Side-chain changes in a nanobody against a phage connector protein

The target is a phage gp6-like head-tail connector protein from Eubacteriales.

Target sequence: MPIPEEYQDLVRSYCQEPEPDEADLLALNQAWDSSAAYLEGAGVSRPPVENVARTALWLGVMLPMVLDGYDQRGAQFEQGKLQDNPVFRRKLVQLKLTEPLPEEAGP

Starting nanobody, numbered sequentially along the chain: QVQLQESGGGLVQAGSSLRLACAATGSLPRILLMGWYRQAPGKQRGMVAIIYSSRKIKYADSVKGRFTISRDNAKNTVYLQMNSLKPEDTATYYCHALTFDFRYGGVDLNLYWGQGTQVTVSS

Folding the sequences together gives this model.
């Protein structure tokens, strides 16, 4: 689910991306969708439009989550920051430990 | 602090029109949306109309086609044009605004309400 039209400028401003290119817009929409899905899994649905007080609370949680997800897309692709990610390090160690050995000179 | 002042209520006959106004004043964070709720005696507040800063508009089903919300950004004022009024529209009408202000580590979203203006529609 992409960012709803009514919140697009709010999300872009909060994430300091007022004029996102196509890739950044895709990343913003993915962060929004992932944040909303996380909240749905936790029993928190998007409030109906008429419940403006709950919408305020919901946006107050959604926006920081979207920013975190949006910023962390770069952490997965930026060399130094990924080294501090324990999930990334565990996968890298696994790859290193399972690296195939060169073939031995045959019989 | 945001202060909301409603005006334009009154007593009218069914089929008449009224125009409500709501002016937002004070030290303003940015406004995400403004709109109108109404409350009849013994009822919960119900949404009437919302206008977002994106200019997207939402109406309650019961007022679609009869009520029109608009905004004057220069005056931070929102209007509700109410046509073809019915006795069922009798209520106290409250203006509301949702503001936002970006803070270190988060966002403050605050909801403000006006004092209300009475609309009474007689048969």
């Amino acid at each position: 689910m992409p960012i709803p039209e009514e919140y697009q400028d709010l999300v872009r401003s909060y994430c300091q991306e007022p004029e996102p290119d196509e890739a950044d817009l895709l990343a913003l929409n993915q962060a929004w969708d992932s944040s909303a899905a996380y909240l749905e899994g936790a029993g928190v649905s998007r409030p109906p439009v008429e419940n403006v007080a709950r919408t305020a609370l919901w946006l107050g949680v959604m926006l920081p989550m979207v920013l975190d997800g949006y910023d962390q897309r770069g952490a997965q692709f930026e060399q130094g920051k990924l080294q501090d990610n324990p999930v990334f390090r565990r996968k890298l160690v696994q790859l290193k430990l399972t690296e195939p050995l060169p073939e031995e000179a045959g019989p | 602090q945001v202060q909301l002042q409603e005006s334009g209520g009154g007593l009218v006959q069914a089929g008449s029109s009224l125009r409500l106004a709501c002016a937002a004043t004070g030290s303003l964070p940015r406004i995400l949306l403004m709109g109108w709720y109404r409350q009849a005696p013994g009822k919960q507040r119900g949404m009437v109309a919302i206008i977002y800063s994106s200019r997207k508009i939402k109406y309650a089903d019961s007022v679609k086609g009869r009520f029109t919300i608009s905004r004057d950004n220069a005056k931070n004022t929102v209007y509700l044009q109410m046509n073809s009024l019915k006795p069922e529209d009798t209520a106290t009408y409250y203006c509301h605004a949702l503001t936002f202000d970006f803070r270190y580590g988060g966002v403050d979203l605050n909801l403000y309400w006006g004092q209300g203006t009475q609309v009474t529609v007689s048969s």

All structures and changes in binding described here come from computer prediction, and none was measured at the bench.

The first variant is p.Tyr52Phe, in the nanobody's CDR2, where the tyrosine rests against target Glu6 and Tyr7. It comes out ahead of the starting design in the prediction and becomes the baseline, the design on which further mutations are made. Phenylalanine keeps those contacts and adds target Val49. Nearby, binder Ile50 also meets Val49, and binder Lys58 forms a salt bridge with target Glu50. Losing the hydroxyl probably lets the ring settle more easily against the nonpolar valine.

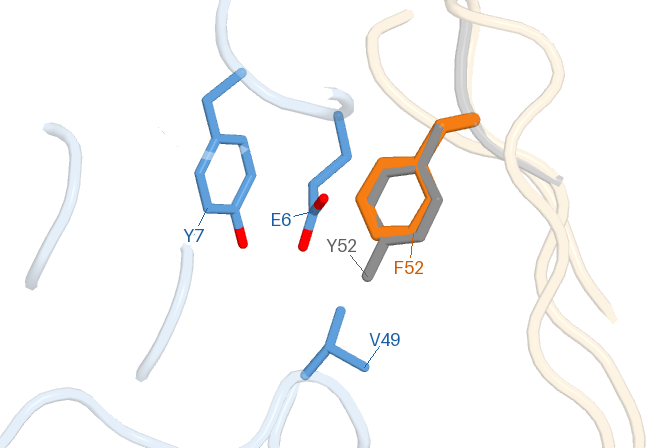
Close-up of p.Tyr52Phe with the old binder overlaid on the new pose, showing the old side chain in gray, the new one in orange, and target Glu6, Tyr7 and Val49 in blue. Only one of the repeated predictions is pictured each time, with dashes for its possible hydrogen bonds; the description keeps to bonds found in a majority of the models.

In CDR1, p.Arg30Tyr replaces an arginine that only grazes target Ser13. The calculation strongly disfavors it and finds no reliable binding arrangement. So light a contact does not explain so large a loss, though a rigid ring may fit this loop less well than a flexible, charged chain. Arg30 stays.

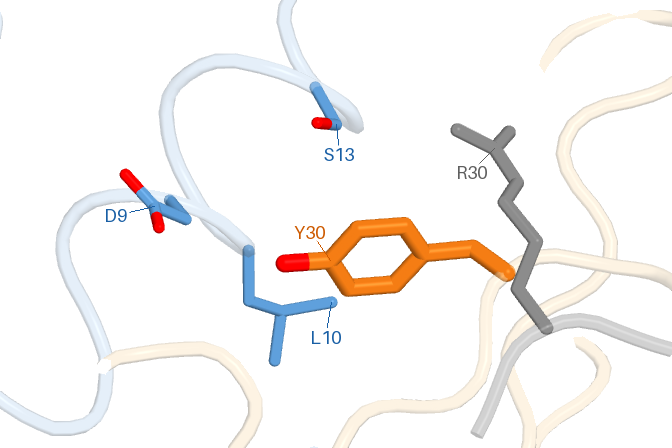
The site of p.Arg30Tyr, with target Asp9, Leu10 and Ser13.

The mutation p.Leu33Asn, also in CDR1, changes a leucine in light contact with target Val49 and Val52. This variant ranks worse and is dropped. Asparagine merely brushes Val52. Binder His96 gains contact with that valine, but binder Leu98 loses it, and binder Ile50 parts from target Val49. A polar amide is probably a poor neighbor for this cluster of nonpolar side chains.

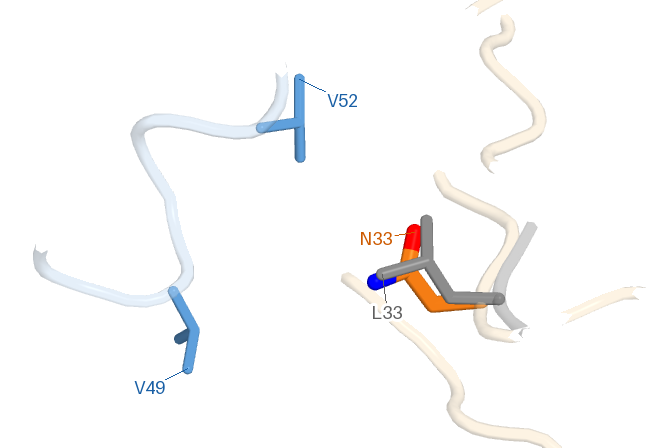
The mutation p.Leu33Asn beside target Val49 and Val52.

Binder Leu32 lies against target Tyr7 and Leu10, and p.Leu32Tyr puts a phenol ring in its place. Predicted affinity decreases sharply, so the leucine is kept. The complex cannot be modelled with confidence, which leaves no new contacts to interpret. The added bulk, the hydroxyl, or both may be hard to accommodate.

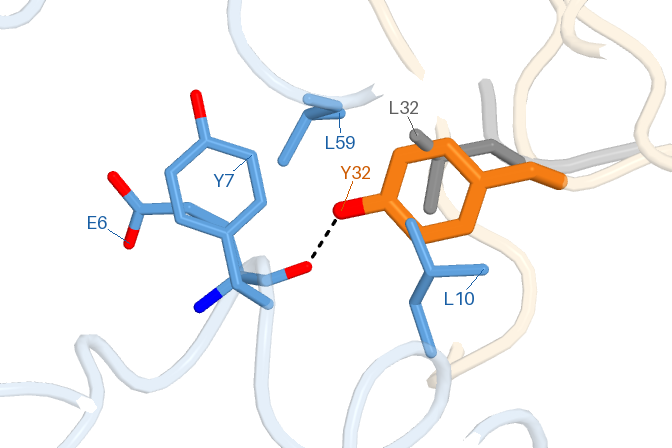
Position 32 in p.Leu32Tyr, with target Glu6, Tyr7, Leu10 and Leu59.

In CDR3, p.Leu111Gly removes a side chain that covers target Val52 and Ala53. The variant falls far behind the baseline in the prediction, with no dependable docking, and is discarded. Glycine offers nothing to cover these helical residues and also makes the backbone more flexible. Either effect could contribute.

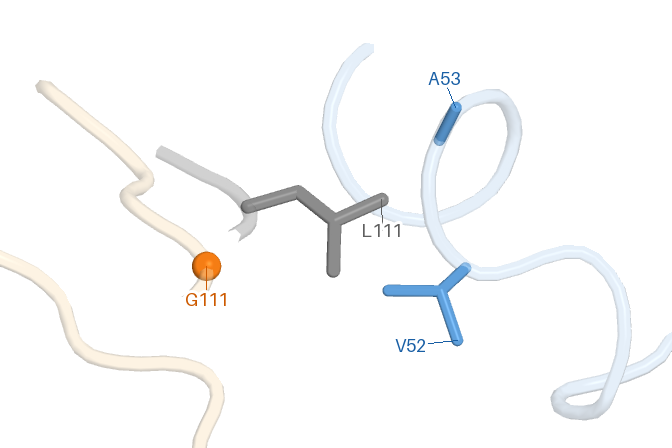
Target Val52 and Ala53 at the site of p.Leu111Gly.

At the same position, p.Leu111Lys exchanges the leucine over target Val52 and Ala53 for a long, positively charged side chain. It underperforms in silico, and Leu111 remains. Lysine still reaches Val52 but loses Ala53, and the nanobody shifts on the target. Binder Ser53 and Ser54 gain hydrogen bonds to target Asp9 and the Glu5 backbone, respectively. Meanwhile binder Leu32 leaves target Leu10, and framework Tyr37 loses both its contact with Val52 and its hydrogen bond to the Glu50 backbone. The carbon chain of lysine may partly stand in for leucine, which would explain a milder loss than with glycine.

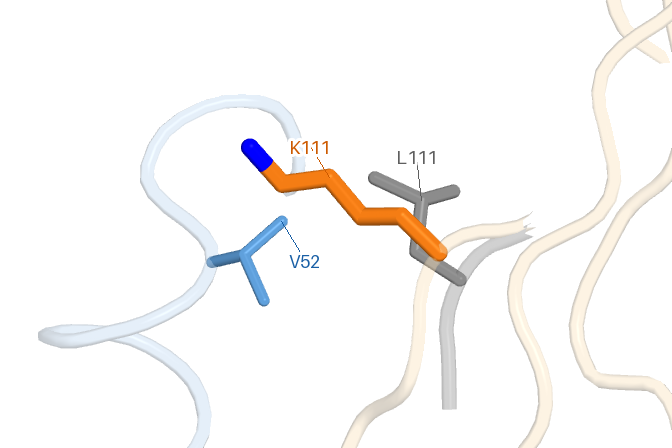
The mutation p.Leu111Lys near target Val52, with the old binder overlaid on the new pose.

The backbone of Gly106, in CDR3, hydrogen-bonds to target Tyr14, and p.Gly106Asp adds an acidic side chain there. Predicted affinity is about the same, and the baseline keeps its glycine. Aspartate forms a salt bridge with target Lys91 in place of the hydrogen bond. The two interactions may roughly cancel, particularly since charged groups must give up some surrounding water in order to pair.

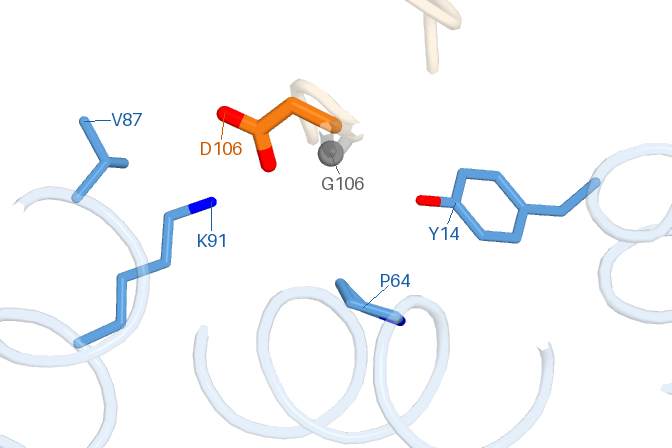
A view of p.Gly106Asp with target Tyr14, Pro64, Val87 and Lys91.

With p.Arg30Lys, the CDR1 arginine that skims target Ser13 becomes another basic residue. The variant ranks level with the baseline and is not adopted. Lysine makes no consistent contact with the target, so the touch on Ser13 appears dispensable. The earlier loss with tyrosine therefore more likely reflects what the ring introduced, or the missing charge, than the removal of that contact.

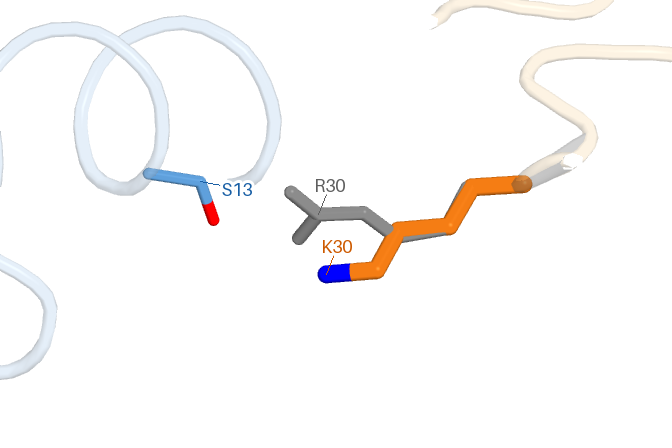
The mutation p.Arg30Lys and target Ser13.

Next comes p.Val107Tyr in CDR3. The valine nestles among target Tyr14, Gly60 and Leu63, while its backbone hydrogen-bonds to target Lys91. This variant ranks much worse, yields no trustworthy complex, and is set aside. A space that suits a compact valine is probably too tight for tyrosine, and crowding there could also disturb the backbone hydrogen bond.

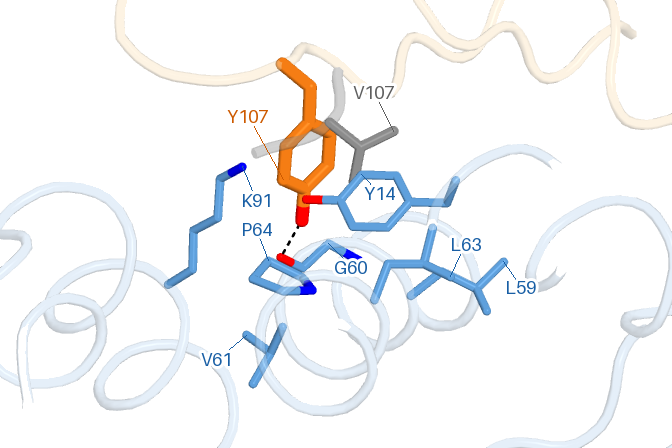
The surroundings of p.Val107Tyr, including target Tyr14, Gly60, Leu63 and Lys91.

The variant p.Leu32Phe revisits the CDR1 leucine that contacts target Tyr7 and Leu10. It is disfavored by the calculation, so Leu32 stays. The ring keeps both partners and extends to target Glu6 and Leu59, but in CDR3, binder Phe102 loses target Leu10 and binder Gly106 loses its hydrogen bond to Tyr14. The larger side chain seems to gain contacts at its neighbors' expense. With both aromatics behind leucine, size is a plausible problem, and tyrosine's hydroxyl may aggravate it.

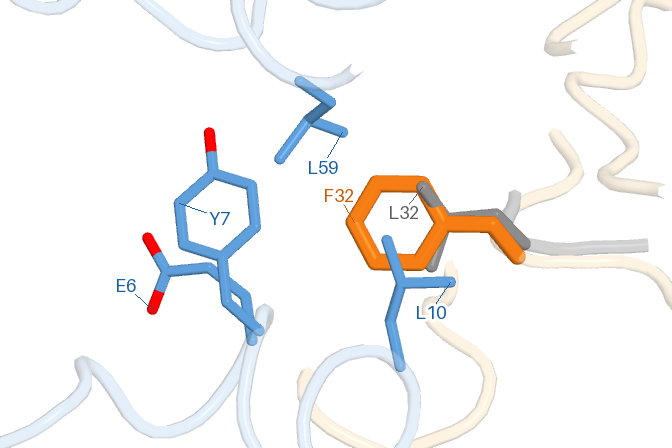
The mutation p.Leu32Phe among target Glu6, Tyr7, Leu10 and Leu59.

Leu109, in CDR3, sits against target Ala56 and Leu59, and p.Leu109Thr makes it shorter and more polar. A large decrease in predicted affinity follows, and the mutation is dropped. No convincing bound structure emerges. Threonine probably falls short of this helix and brings a hydroxyl into nonpolar surroundings.

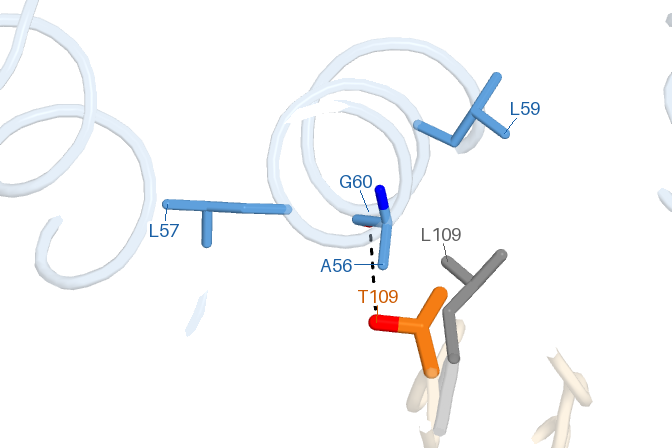
Position 109 in p.Leu109Thr, with target Ala56, Leu57, Leu59 and Gly60.

In p.Leu109Phe, the same leucine against target Ala56 and Leu59 becomes aromatic. The variant outperforms the baseline in silico and replaces it, so both Phe52 and Phe109 are now carried forward. The ring keeps the old contacts and adds target Leu10 and Gly60, while binder Val107 gives up Gly60. Alanine and glycine leave a shallow stretch on a helix surface, and a flat hydrophobic ring can plausibly fill it while reaching across to Leu10.

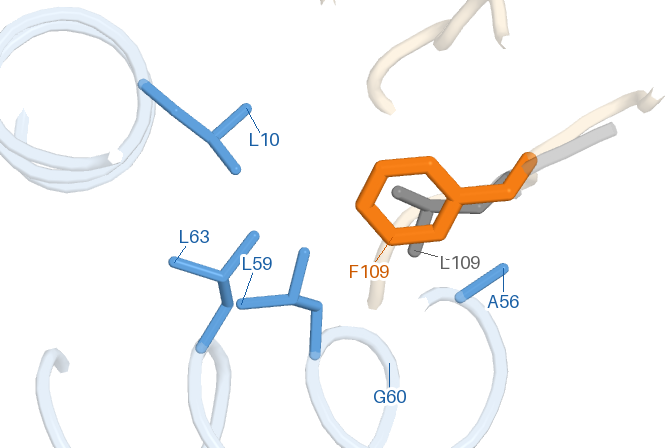
A view of p.Leu109Phe with target Leu10, Ala56, Leu59, Gly60 and Leu63.

The mutation p.Phe109Asn puts a small amide in place of the ring that now spans target Leu10, Ala56, Leu59 and Gly60. The calculation disfavors it heavily and cannot place the nanobody with any certainty. Phe109 is retained. Taken together, the variants here suggest a need for hydrophobic bulk: leucine serves, phenylalanine ranks better, and both small polar residues rank far worse.

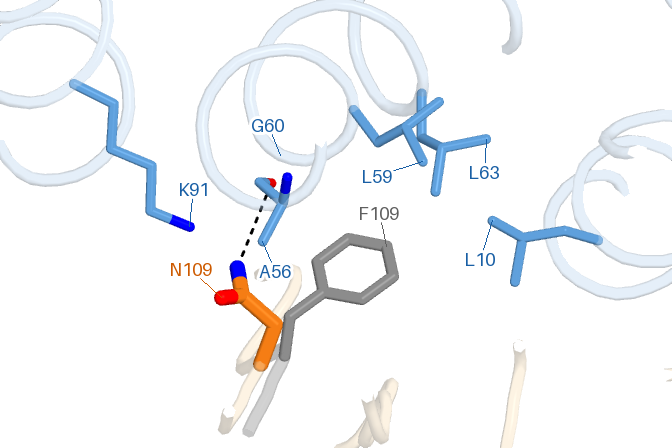
The site of p.Phe109Asn, including target Leu10, Ala56, Leu59 and Gly60.

Back in CDR2, p.Phe52Asn replaces the ring touching target Glu6, Tyr7 and Val49. It comes out far behind in the prediction and is not kept. Asparagine contacts only Glu6. Binder Ile50 and His96 pick up target Glu50 and Val52, respectively, but binder Tyr37 loses Val52, Lys56 loses Glu5, and Lys58 loses Val49. The ring likely provides a broad nonpolar surface that also helps seat the residues around it.

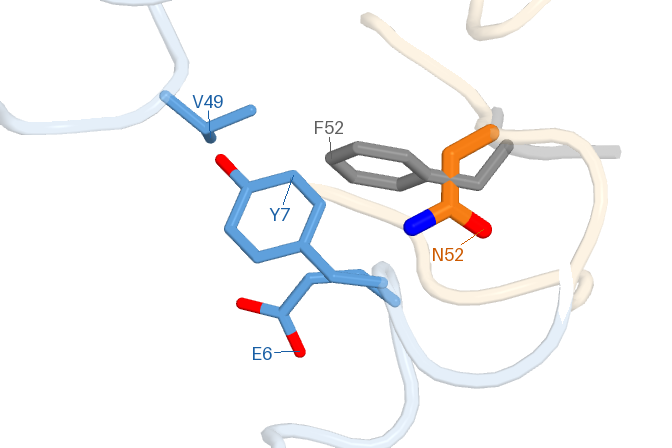
The mutation p.Phe52Asn with target Glu6, Tyr7 and Val49.

The variant p.Leu33Phe enlarges the CDR1 leucine that lightly touches target Val49 and Val52. Predicted affinity decreases, and the baseline is unchanged. Phenylalanine makes fuller contact with both valines, and binder Tyr37 gains side-chain packing against target Glu50, so the contacts do not account for the loss. Strain within the nanobody is one possibility. Leucine ranks above both the polar and the bulkier replacement tried here.

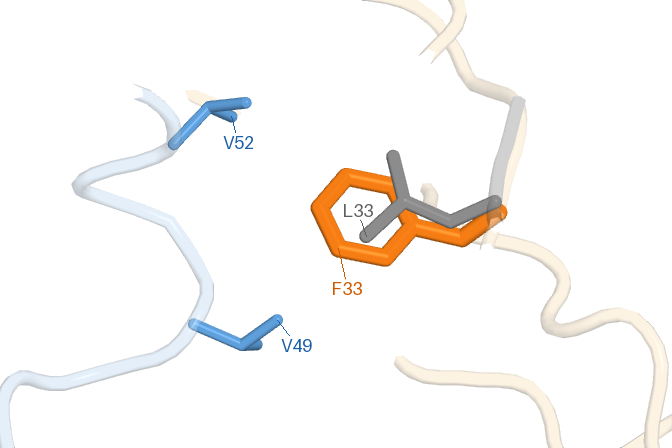
Target Val49 and Val52 beside p.Leu33Phe.

In CDR3, Phe102 lies across target Leu10, Ser13 and Tyr14, and p.Phe102Arg swaps it for a charged residue. The variant underperforms by a wide margin in silico and is discarded. Arginine touches Tyr14 and Gln16 and hydrogen-bonds to the Tyr14 backbone, but it leaves Leu10 and Ser13. The backbone of binder Gly105 gains a hydrogen bond to target Asn85, and binder Val107 regains Gly60. These additions apparently cannot make up for the lost aromatic cover over Leu10.

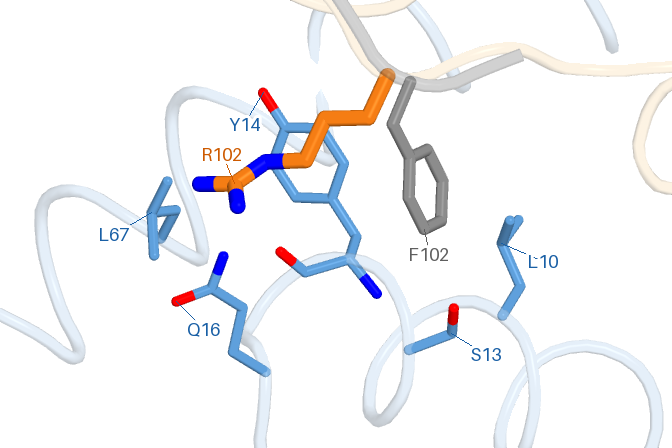
A view of p.Phe102Arg with target Leu10, Ser13, Tyr14 and Gln16.

With p.Phe52Trp, the CDR2 ring against target Glu6, Tyr7 and Val49 grows into an indole. The calculation shows no clear preference, and Phe52 stays. Tryptophan holds Glu6 and Val49 but loses Tyr7. Binder Leu33, Ser54 and Gly105 gain contacts, while binder Ile50 leaves Val49, the hydrogen bond from binder Arg30 to target Ser13 disappears, and the salt bridge from binder Lys58 to target Glu50 breaks. The gains and losses seem to balance, suggesting that this site accepts a larger ring without rewarding it.

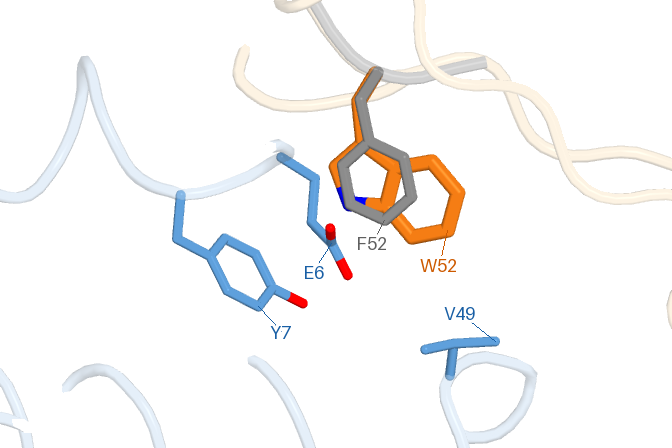
The mutation p.Phe52Trp near target Glu6, Tyr7 and Val49.

Also in CDR2, p.Lys58Phe replaces the lysine that touches target Val49 and forms the salt bridge with Glu50. This variant ranks better and becomes the baseline. Phenylalanine contacts Val49 and Glu6, and binder Leu33 settles against target Val52. The Glu50 salt bridge is gone, as is the one between binder Lys56 and target Glu6. Binder Leu32 also loses Tyr7, and binder Phe109 loses Gly60. Covering Val49 and the carbon portion of Glu6 with a ring may be worth more than these interactions, since salt bridges near solvent often contribute little.

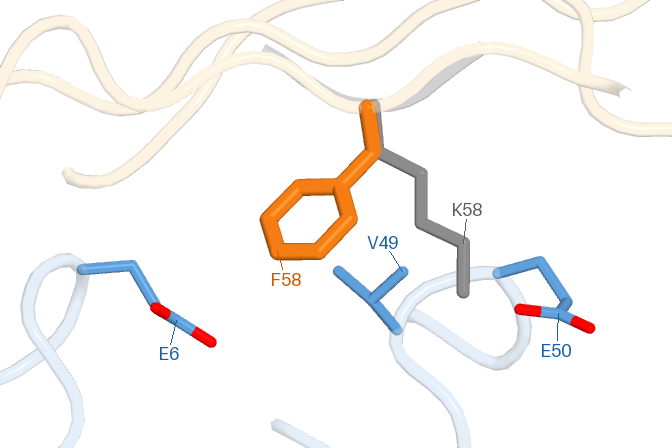
The mutation p.Lys58Phe with target Glu6, Val49 and Glu50.

The best design overall combines p.Tyr52Phe, p.Leu109Phe and p.Lys58Phe. It ranks far better than the starting nanobody in the prediction, and its interface is modelled with confidence.

Final sequence: QVQLQESGGGLVQAGSSLRLACAATGSLPRILLMGWYRQAPGKQRGMVAIIFSSRKIFYADSVKGRFTISRDNAKNTVYLQMNSLKPEDTATYYCHALTFDFRYGGVDFNLYWGQGTQVTVSS

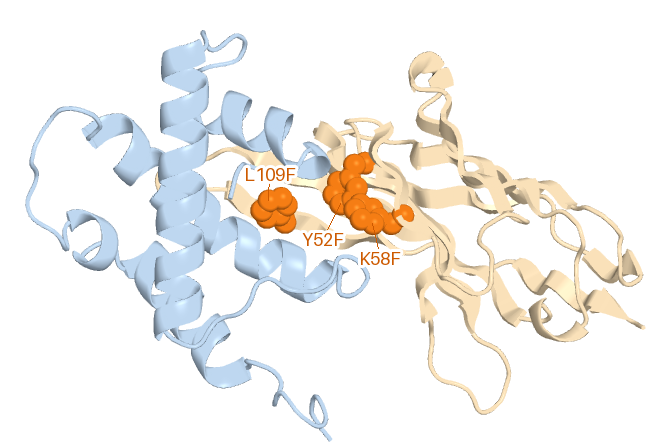
The whole final complex, with the target in pale blue, the binder in pale orange, and the side chains that differ from the start as orange spheres.

For this target, the predictions favor a largely hydrophobic binding surface, with each side chain sized to its site. In CDR3, they favor Phe109 over target Leu10, Ala56 and Leu59, Phe102 across Leu10, Ser13 and Tyr14, a compact Val107 beside Leu63, and Leu111 over Val52 and Ala53. In CDR2, they favor aromatic rings at 52 and 58 against target Glu6 and Val49, with tryptophan about as good as phenylalanine at 52. In CDR1, leucine is preferred at 32 and 33, facing target Leu10 and Val52. Binder Tyr37, Met47, Ile50, Lys56, Leu98 and Phe100 complete the modelled interface, but they were never varied, so their preferences remain open.

The calculations argue against small polar residues at binder positions 33, 52 and 109, arginine at 102, and glycine or lysine at 111. They also disfavor the aromatic rings tried at 30, 32, 33 and 107. Lysine at 30 and aspartate at 106 are tolerated without benefit. A new salt bridge or hydrogen bond is not enough by itself to raise predicted affinity here, and the predictions lean toward well-fitted nonpolar contact that does not crowd neighboring residues.